Side-chain recognition in a minibinder for a YlbF family regulator

The starting design was a 93-residue minibinder that lay across a largely helical face of its target, a YlbF family regulator from unclassified Bacillota.

Target sequence: MDDLQNQTVEFVEQIKKSDVYINFLQSKKNLALKPNLSAQFDEFRKSCFEIQLGHNYGYYNCYEQLVNLKNANDELLSHSLVKEFMEDEIKMTKLIWEIFNHLVEEIEFDVDFLE

Starting binder sequence: SYRESLSNLALAMIKVSKIYKKGEGDEELEEAAKEAARSAIKLIYQLLEAAKEDPDDEEVKEIAKIALLFLAMANLVLAELDGDPESYYFNFP

In silico complex, binder last:
Amino acid sequence: MDDLQNQTVEFVEQIKKSDVYINFLQSKKNLALKPNLSAQFDEFRKSCFEIQLGHNYGYYNCYEQLVNLKNANDELLSHSLVKEFMEDEIKMTKLIWEIFNHLVEEIEFDVDFLE
Amino acid sequence: SYRESLSNLALAMIKVSKIYKKGEGDEELEEAAKEAARSAIKLIYQLLEAAKEDPDDEEVKEIAKIALLFLAMANLVLAELDGDPESYYFNFP
Repeated sequence: MDDLQNQTVEFVEQIKKSDVYINFLQSKKNLALKPNLSAQFDEFRKSCFEIQLGHNYGYYNCYEQLVNLKNANDELLSHSLVKEFMEDEIKMTKLIWEIFNHLVEEIEFDVDFLE
Repeated sequence: SYRESLSNLALAMIKVSKIYKKGEGDEELEEAAKEAARSAIKLIYQLLEAAKEDPDDEEVKEIAKIALLFLAMANLVLAELDGDPESYYFNFP
């Protein structure tokens, strides 16, 4: 059925017209115009990921490492372009989460066996 | 296989969604939703670590993108239920 595939494309296009998506793209572009700042934020995200990955494998007590990482990057995280991107990314994630929740509610997947 | 891992992860995220929706305002269900999110995050990291072994495989790259999206959603759940939106980037399973 080609209609469902077409409707899926149209749905994504509606997401792309939302203020949430437009703001996310704009703040991402604004941050990218400051290459040194953007690189610092990328390294911060990579460090957060690596610390949490180590914790998941049980190698480290990672709480202190994450606190230290946050404190060491206080200026970066306080920069207006970084804060704006972080806020917009969170809003974008929230939109996707709401869509996912709606699908879960309507499709009635049975996951009771996971309890 | 990567597809089976993604399917199991999707079911784990569906479980998080169901508990999260039921648990609004209920401390016990909110803790259950956080625990389910932590369990999903464990599966996500296992999948993403395995994906590092096939960095140029296009299907693996697509699966990793989906896993990263699920990671963002699970981190959001933890941040919201802890009442600290900034912890989205610092959430600790």

The binder's first and third helices gathered around the target's W97 and F100, with the first reaching on to V104, F109 and V111. Its second helix rested against the target's F49 and L53. Its short fourth helix met the target's M86, I90 and T93, and its tail ran past the target's F44, Q52 and L66. All structures and binding outcomes described here were computed, not measured.

The first variant combined L69F, E80R and F90Y, and gave a predicted loss against the starting design. In the third helix, F69 touched the target's I96 as leucine had, but R80 replaced a salt bridge to the target's K94 with a close approach of like charges. In the tail, Y90 kept the target's K70 and reached L66 while leaving F44, C48 and L77. Either the repulsion or a hydroxyl in greasy surroundings could have been responsible.

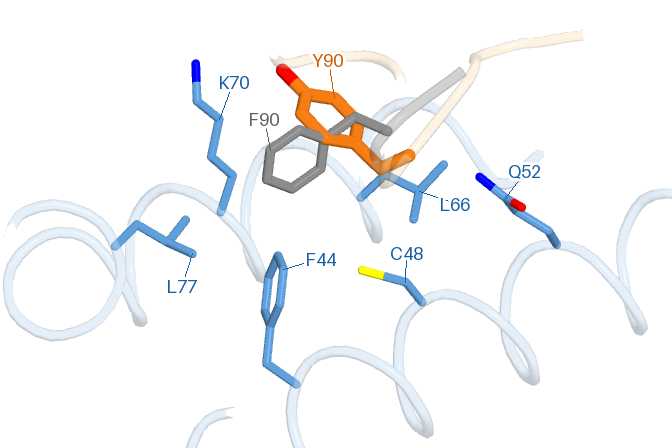
F90Y beside the target's F44, C48, L66, K70 and L77, with the old side chain gray, the new one orange and target residues blue. In every panel, a dashed line is a polar contact in that particular model; some don't hold up in repeat predictions, and the text doesn't count them.

Substituting F70M, M73F and L76N together in the third helix brought a large predicted loss. The original residues had covered the target's T93, K94, I96, W97 and F100. The variant could not be placed reliably on the target, so its contacts were unknown. A rigid ring and a polar amide may have fitted this mostly nonpolar patch poorly, but no single substitution could be blamed.

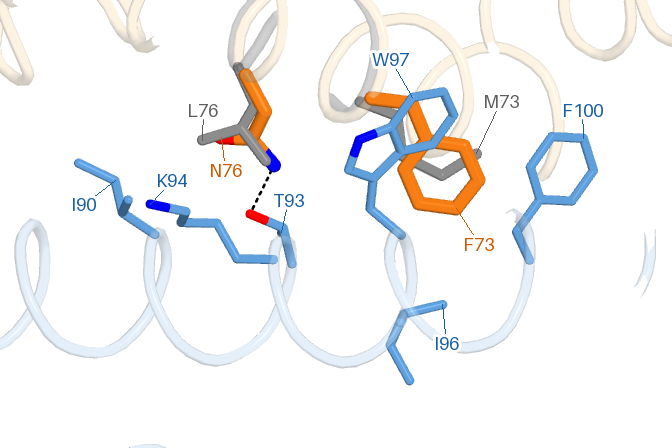
M73F and L76N with the target's T93, K94, I96, W97 and F100.

Y89R, in the fourth helix, produced a predicted loss. The tyrosine had lain against the target's M86 and I90 and hydrogen-bonded to E89, whereas arginine only grazed M86, E87 and I90. Despite the acidic neighbors, a positive charge apparently could not replace a ring that offered both a broad face and a hydroxyl.

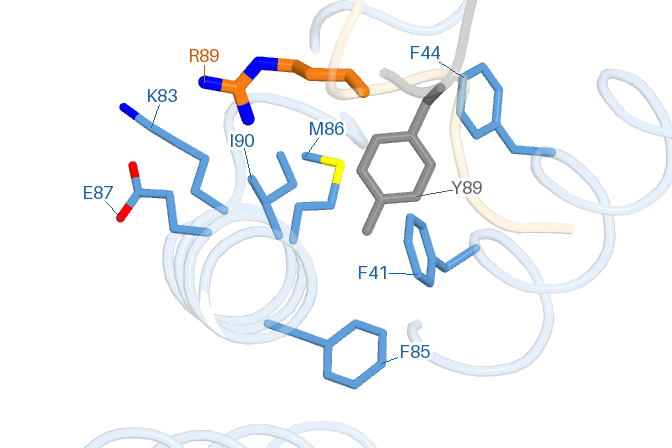
Y89R with the target's M86, E87 and I90.

The neighboring substitution, Y88R, was also a predicted loss. Tyrosine had covered the target's I90 and T93 and formed a hydrogen bond with that threonine. Arginine found no lasting partner, suggesting that a flexible, charged chain was a poor match for this surface.

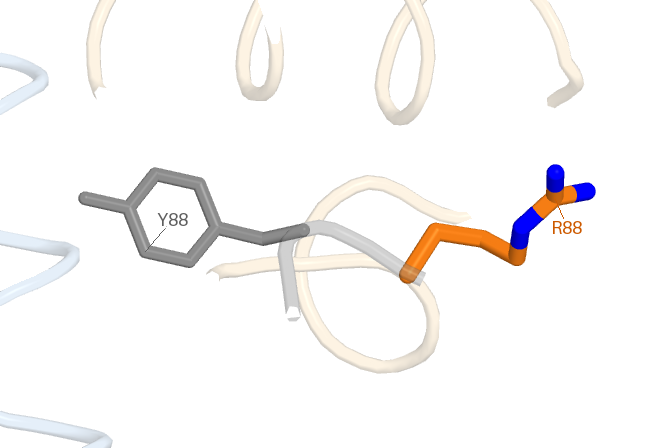
Y88R, with the old binder laid onto the new pose and no target residue near enough to be drawn.

With L11F, predicted binding was essentially unchanged. Leucine in the first helix had only brushed the target's V111, F113 and L114, and phenylalanine settled more firmly against V111 and F113. In the tail, however, the binder's F92 lost touch with the target's H55 and C62. The added contact brought no net benefit, and the starting design remained the running best.

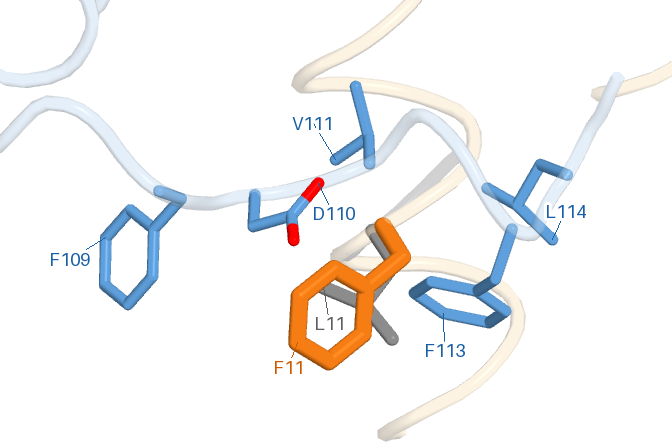
L11F near the target's V111, F113 and L114.

Pairing A10F with F90I yielded a predicted gain. Alanine in the first helix had made no sustained contact, while F10 reached the target's F100 and F109, plausibly filling space between their rings. The binder's I90 retained the target's F44, C48 and K70 and exchanged L77 for L66, and the binder's E86 gained a salt bridge to K70. The separate contributions were unknown, and both substitutions were carried into the new running best.

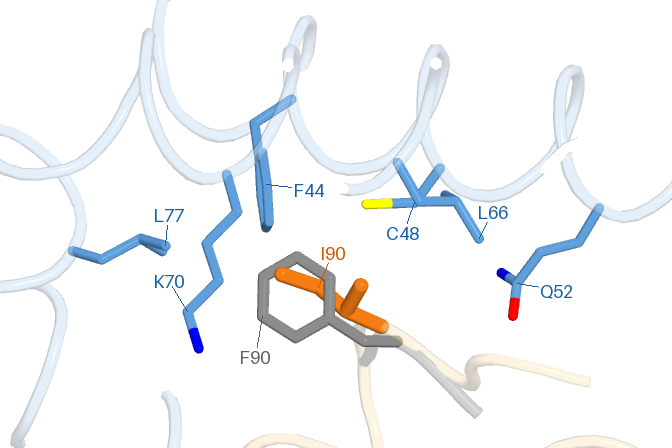
F90I among the target's F44, C48, L66, K70 and L77.

F70H made no appreciable predicted difference. Phenylalanine had rested on the target's F100, which the smaller, more polar histidine scarcely reached, while the binder's M13 picked up contact with W97. Close contact from position 70 therefore seemed dispensable in this design. The running best kept its phenylalanine.

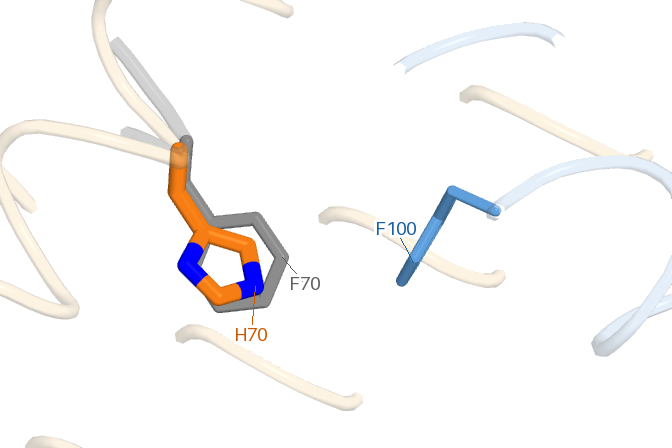
F70H beside the target's F100.

A predicted loss followed from I14L with N91V. Leucine met the same target residues as isoleucine had, namely V104, F109 and V111. In the tail, valine lost the backbone hydrogen bond that N91 had made to the target's Q52, and the salt bridge from the binder's E80 to the target's K94 also disappeared. A branched side chain may have shifted the tail's backbone, although a poorer fit of leucine could not be excluded.

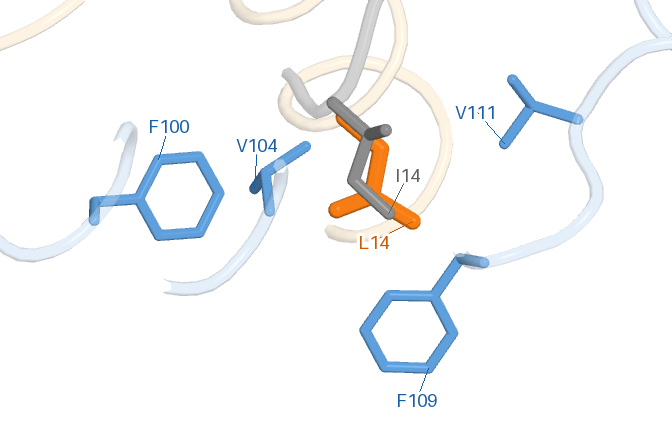
I14L with the target's F100, V104, F109 and V111.

The combination of K21L, M73L and E86M gave a predicted gain. At the end of the first helix, leucine gave up lysine's salt bridge to the target's E105 but lay against both N101 and E105. L73 kept the target's I96 and W97 while releasing F100. The binder's new M86 traded a salt bridge with the target's K70 for close contact with K70 and the target's own M86. Exposed salt bridges compete with water, so nonpolar contact may have been worth more here. All three substitutions passed into the running best, none having been tested alone.

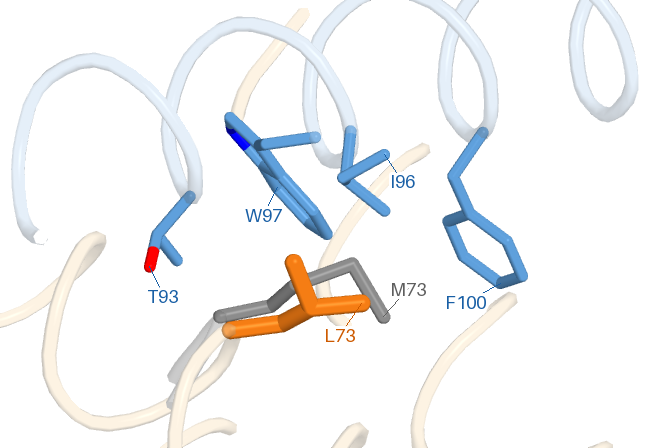
M73L with the target's T93, I96, W97 and F100.

For K18V, F70M and Y88K together, the predicted loss was large. The binder's K18 had stretched along the target's V104 and V111 to hydrogen-bond with the backbone of F109; the short valine lost that bond and hardly reached either side chain. M70 no longer held the target's F100. K88 still touched the target's I90 and T93, but lacked tyrosine's hydrogen bond to T93 and its contact with E89. Given the tolerance of F70H and the cost of Y88R, the lost hydrogen-bonding side chains were plausible causes, though methionine could have contributed.

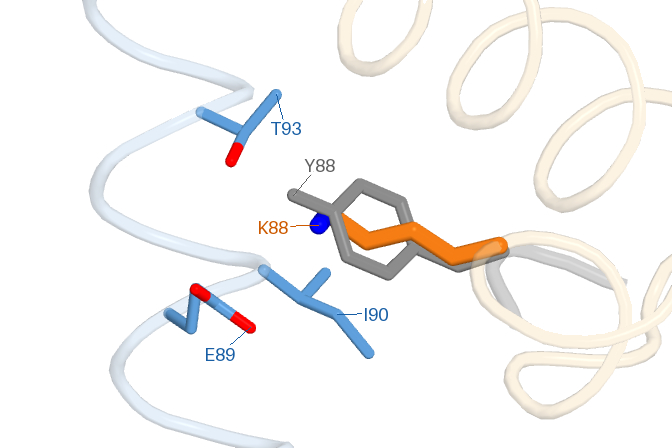
Y88K with the target's E89, I90 and T93.

L11Y left predicted binding about level with the running best and was not retained. Leucine now touched the target's V111, and tyrosine extended that contact to F109 and F113. As with phenylalanine, a larger footprint on the target's terminal loop did not help, perhaps because such an edge is too mobile to reward it.

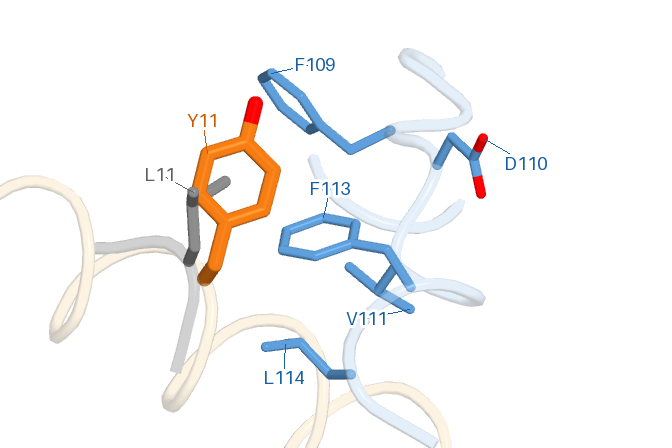
L11Y near the target's F109, V111 and F113.

The variant carrying Y20L, L21A and M86I registered a predicted loss. L20 still met the target's W97, though without an aromatic face, and A21 was too short to maintain contact with N101 and E105. The binder's I86 added the target's F44 and L77 to its partners. Trimming the first helix may have cost more than the fourth helix recovered, but the effects were not separated.

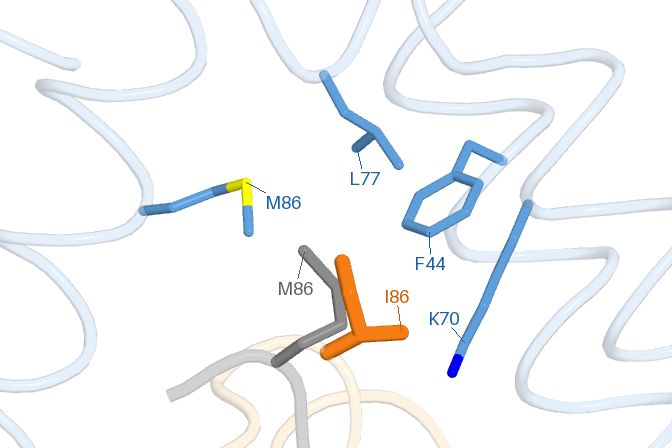
M86I in the binder, with the target's F44, K70, L77 and M86.

L71Y, in the third helix, resulted in a predicted gain. Leucine had touched the target's F49; tyrosine preserved that contact and added a hydrogen bond to Q52. Its ring and hydroxyl appeared well matched to an aromatic residue lying beside an amide. The second helix adjusted too, as the binder's R38 engaged the target's N56 and the binder's Y45 withdrew from F49 and Q52. This variant became the running best.

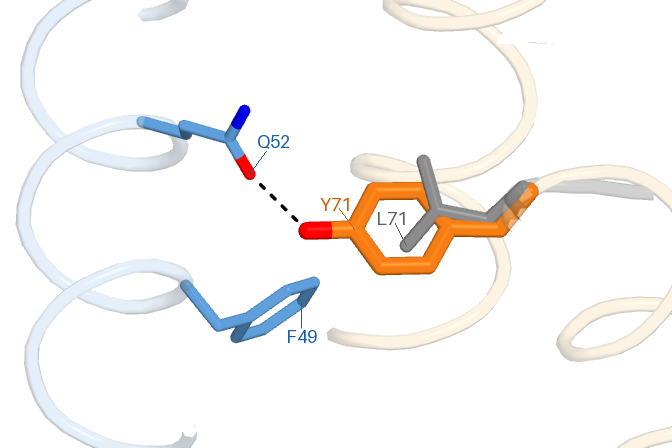
L71Y with the target's F49 and Q52.

S17K alone caused a large predicted loss. The small serine in the first helix had nestled among the target's W97, F100 and V104 and hydrogen-bonded to N101. Lysine touched only N101 and V104, without that bond, and the binder's F10, K18 and L21 each lost a contact. The site probably had too little room for a long, charged side chain, which then disturbed its neighbors.

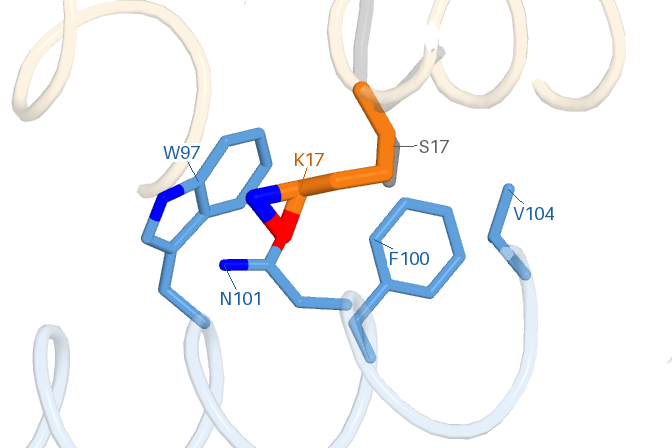
S17K among the target's W97, F100, N101 and V104.

Combining L21S with F92M led to a predicted loss. Serine, like alanine before it, failed to keep leucine's contacts with the target's N101 and E105. Methionine in the tail retained all of phenylalanine's partners, the target's H55, C62, Y63 and L66. The shortened side chain at position 21 was thus the more visible defect, although methionine may also have filled its site less well than a ring.

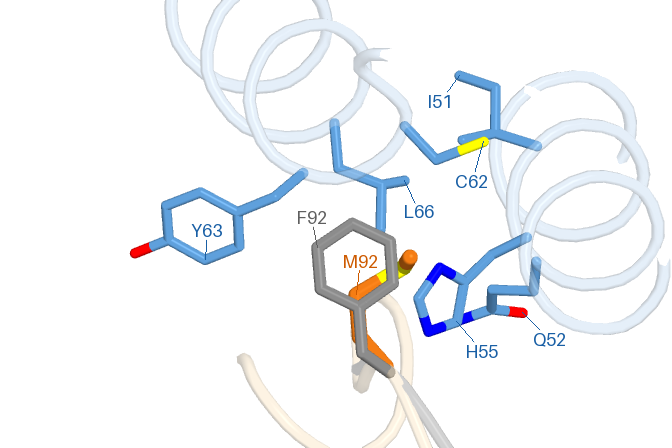
F92M with the target's H55, C62, Y63 and L66.

On its own, F92P was a predicted loss. Phenylalanine had spanned the target's H55, C62, Y63 and L66, whereas proline made only glancing contact with L66. The binder's R38 also let go of the target's N56. Proline presumably left the hydrophobic site underfilled, and it may have constrained the tail as well.

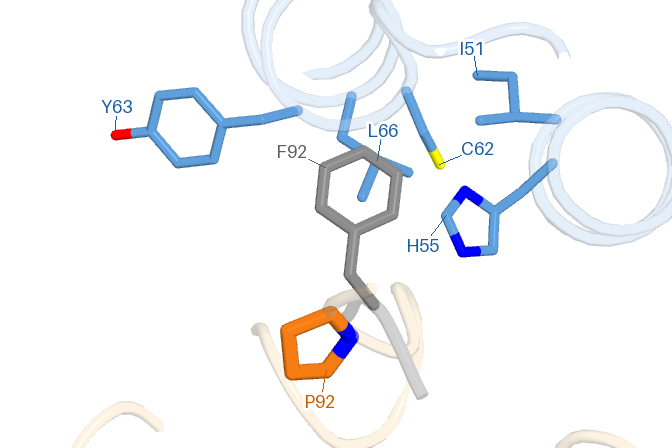
F92P with the target's H55, C62, Y63 and L66.

The best design overall was the L71Y variant, which carried A10F, K21L, L71Y, M73L, E86M and F90I. It showed a large predicted gain over the start, with a confidently modelled interface.

Final binder sequence: SYRESLSNLFLAMIKVSKIYLKGEGDEELEEAAKEAARSAIKLIYQLLEAAKEDPDDEEVKEIAKIALLFYALANLVLAELDGDPMSYYINFP

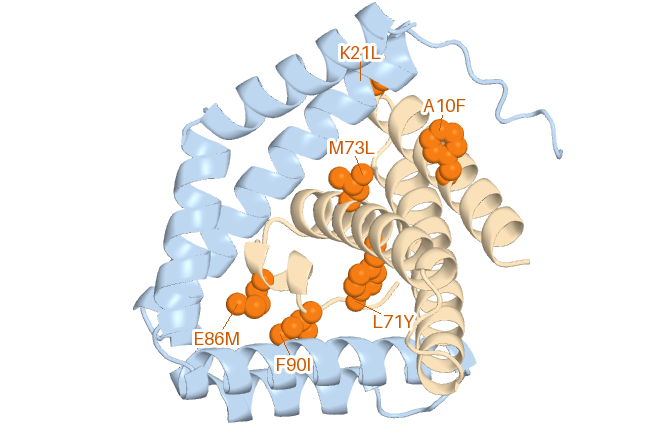
The final complex, with the target pale blue, the binder pale orange and side chains that differ from the start as orange spheres.

For this target, the predictions favored nonpolar coverage secured by well-placed hydrogen bonds. The clearest preferences in the binder were a small serine at 17, between the target's W97, F100 and N101; tyrosine at 71, bridging the target's F49 and Q52; tyrosines at 88 and 89, along the target helix bearing E89, I90 and T93; and a bulky hydrophobic residue at 92, against the target's Y63 and L66. Support came only from combined substitutions for phenylalanine at binder position 10, leucine at 21 and 73, methionine at 86 and isoleucine at 90, and for keeping K18 and N91 with their hydrogen bonds.

The predictions argued against long, positively charged side chains at binder positions 17, 88 and 89 and against proline at 92. Less directly, they disfavored short residues at 21, a positive charge facing the target's K94, and simultaneous changes at 70, 73 and 76. Larger rings at binder position 11 added contact but no predicted gain.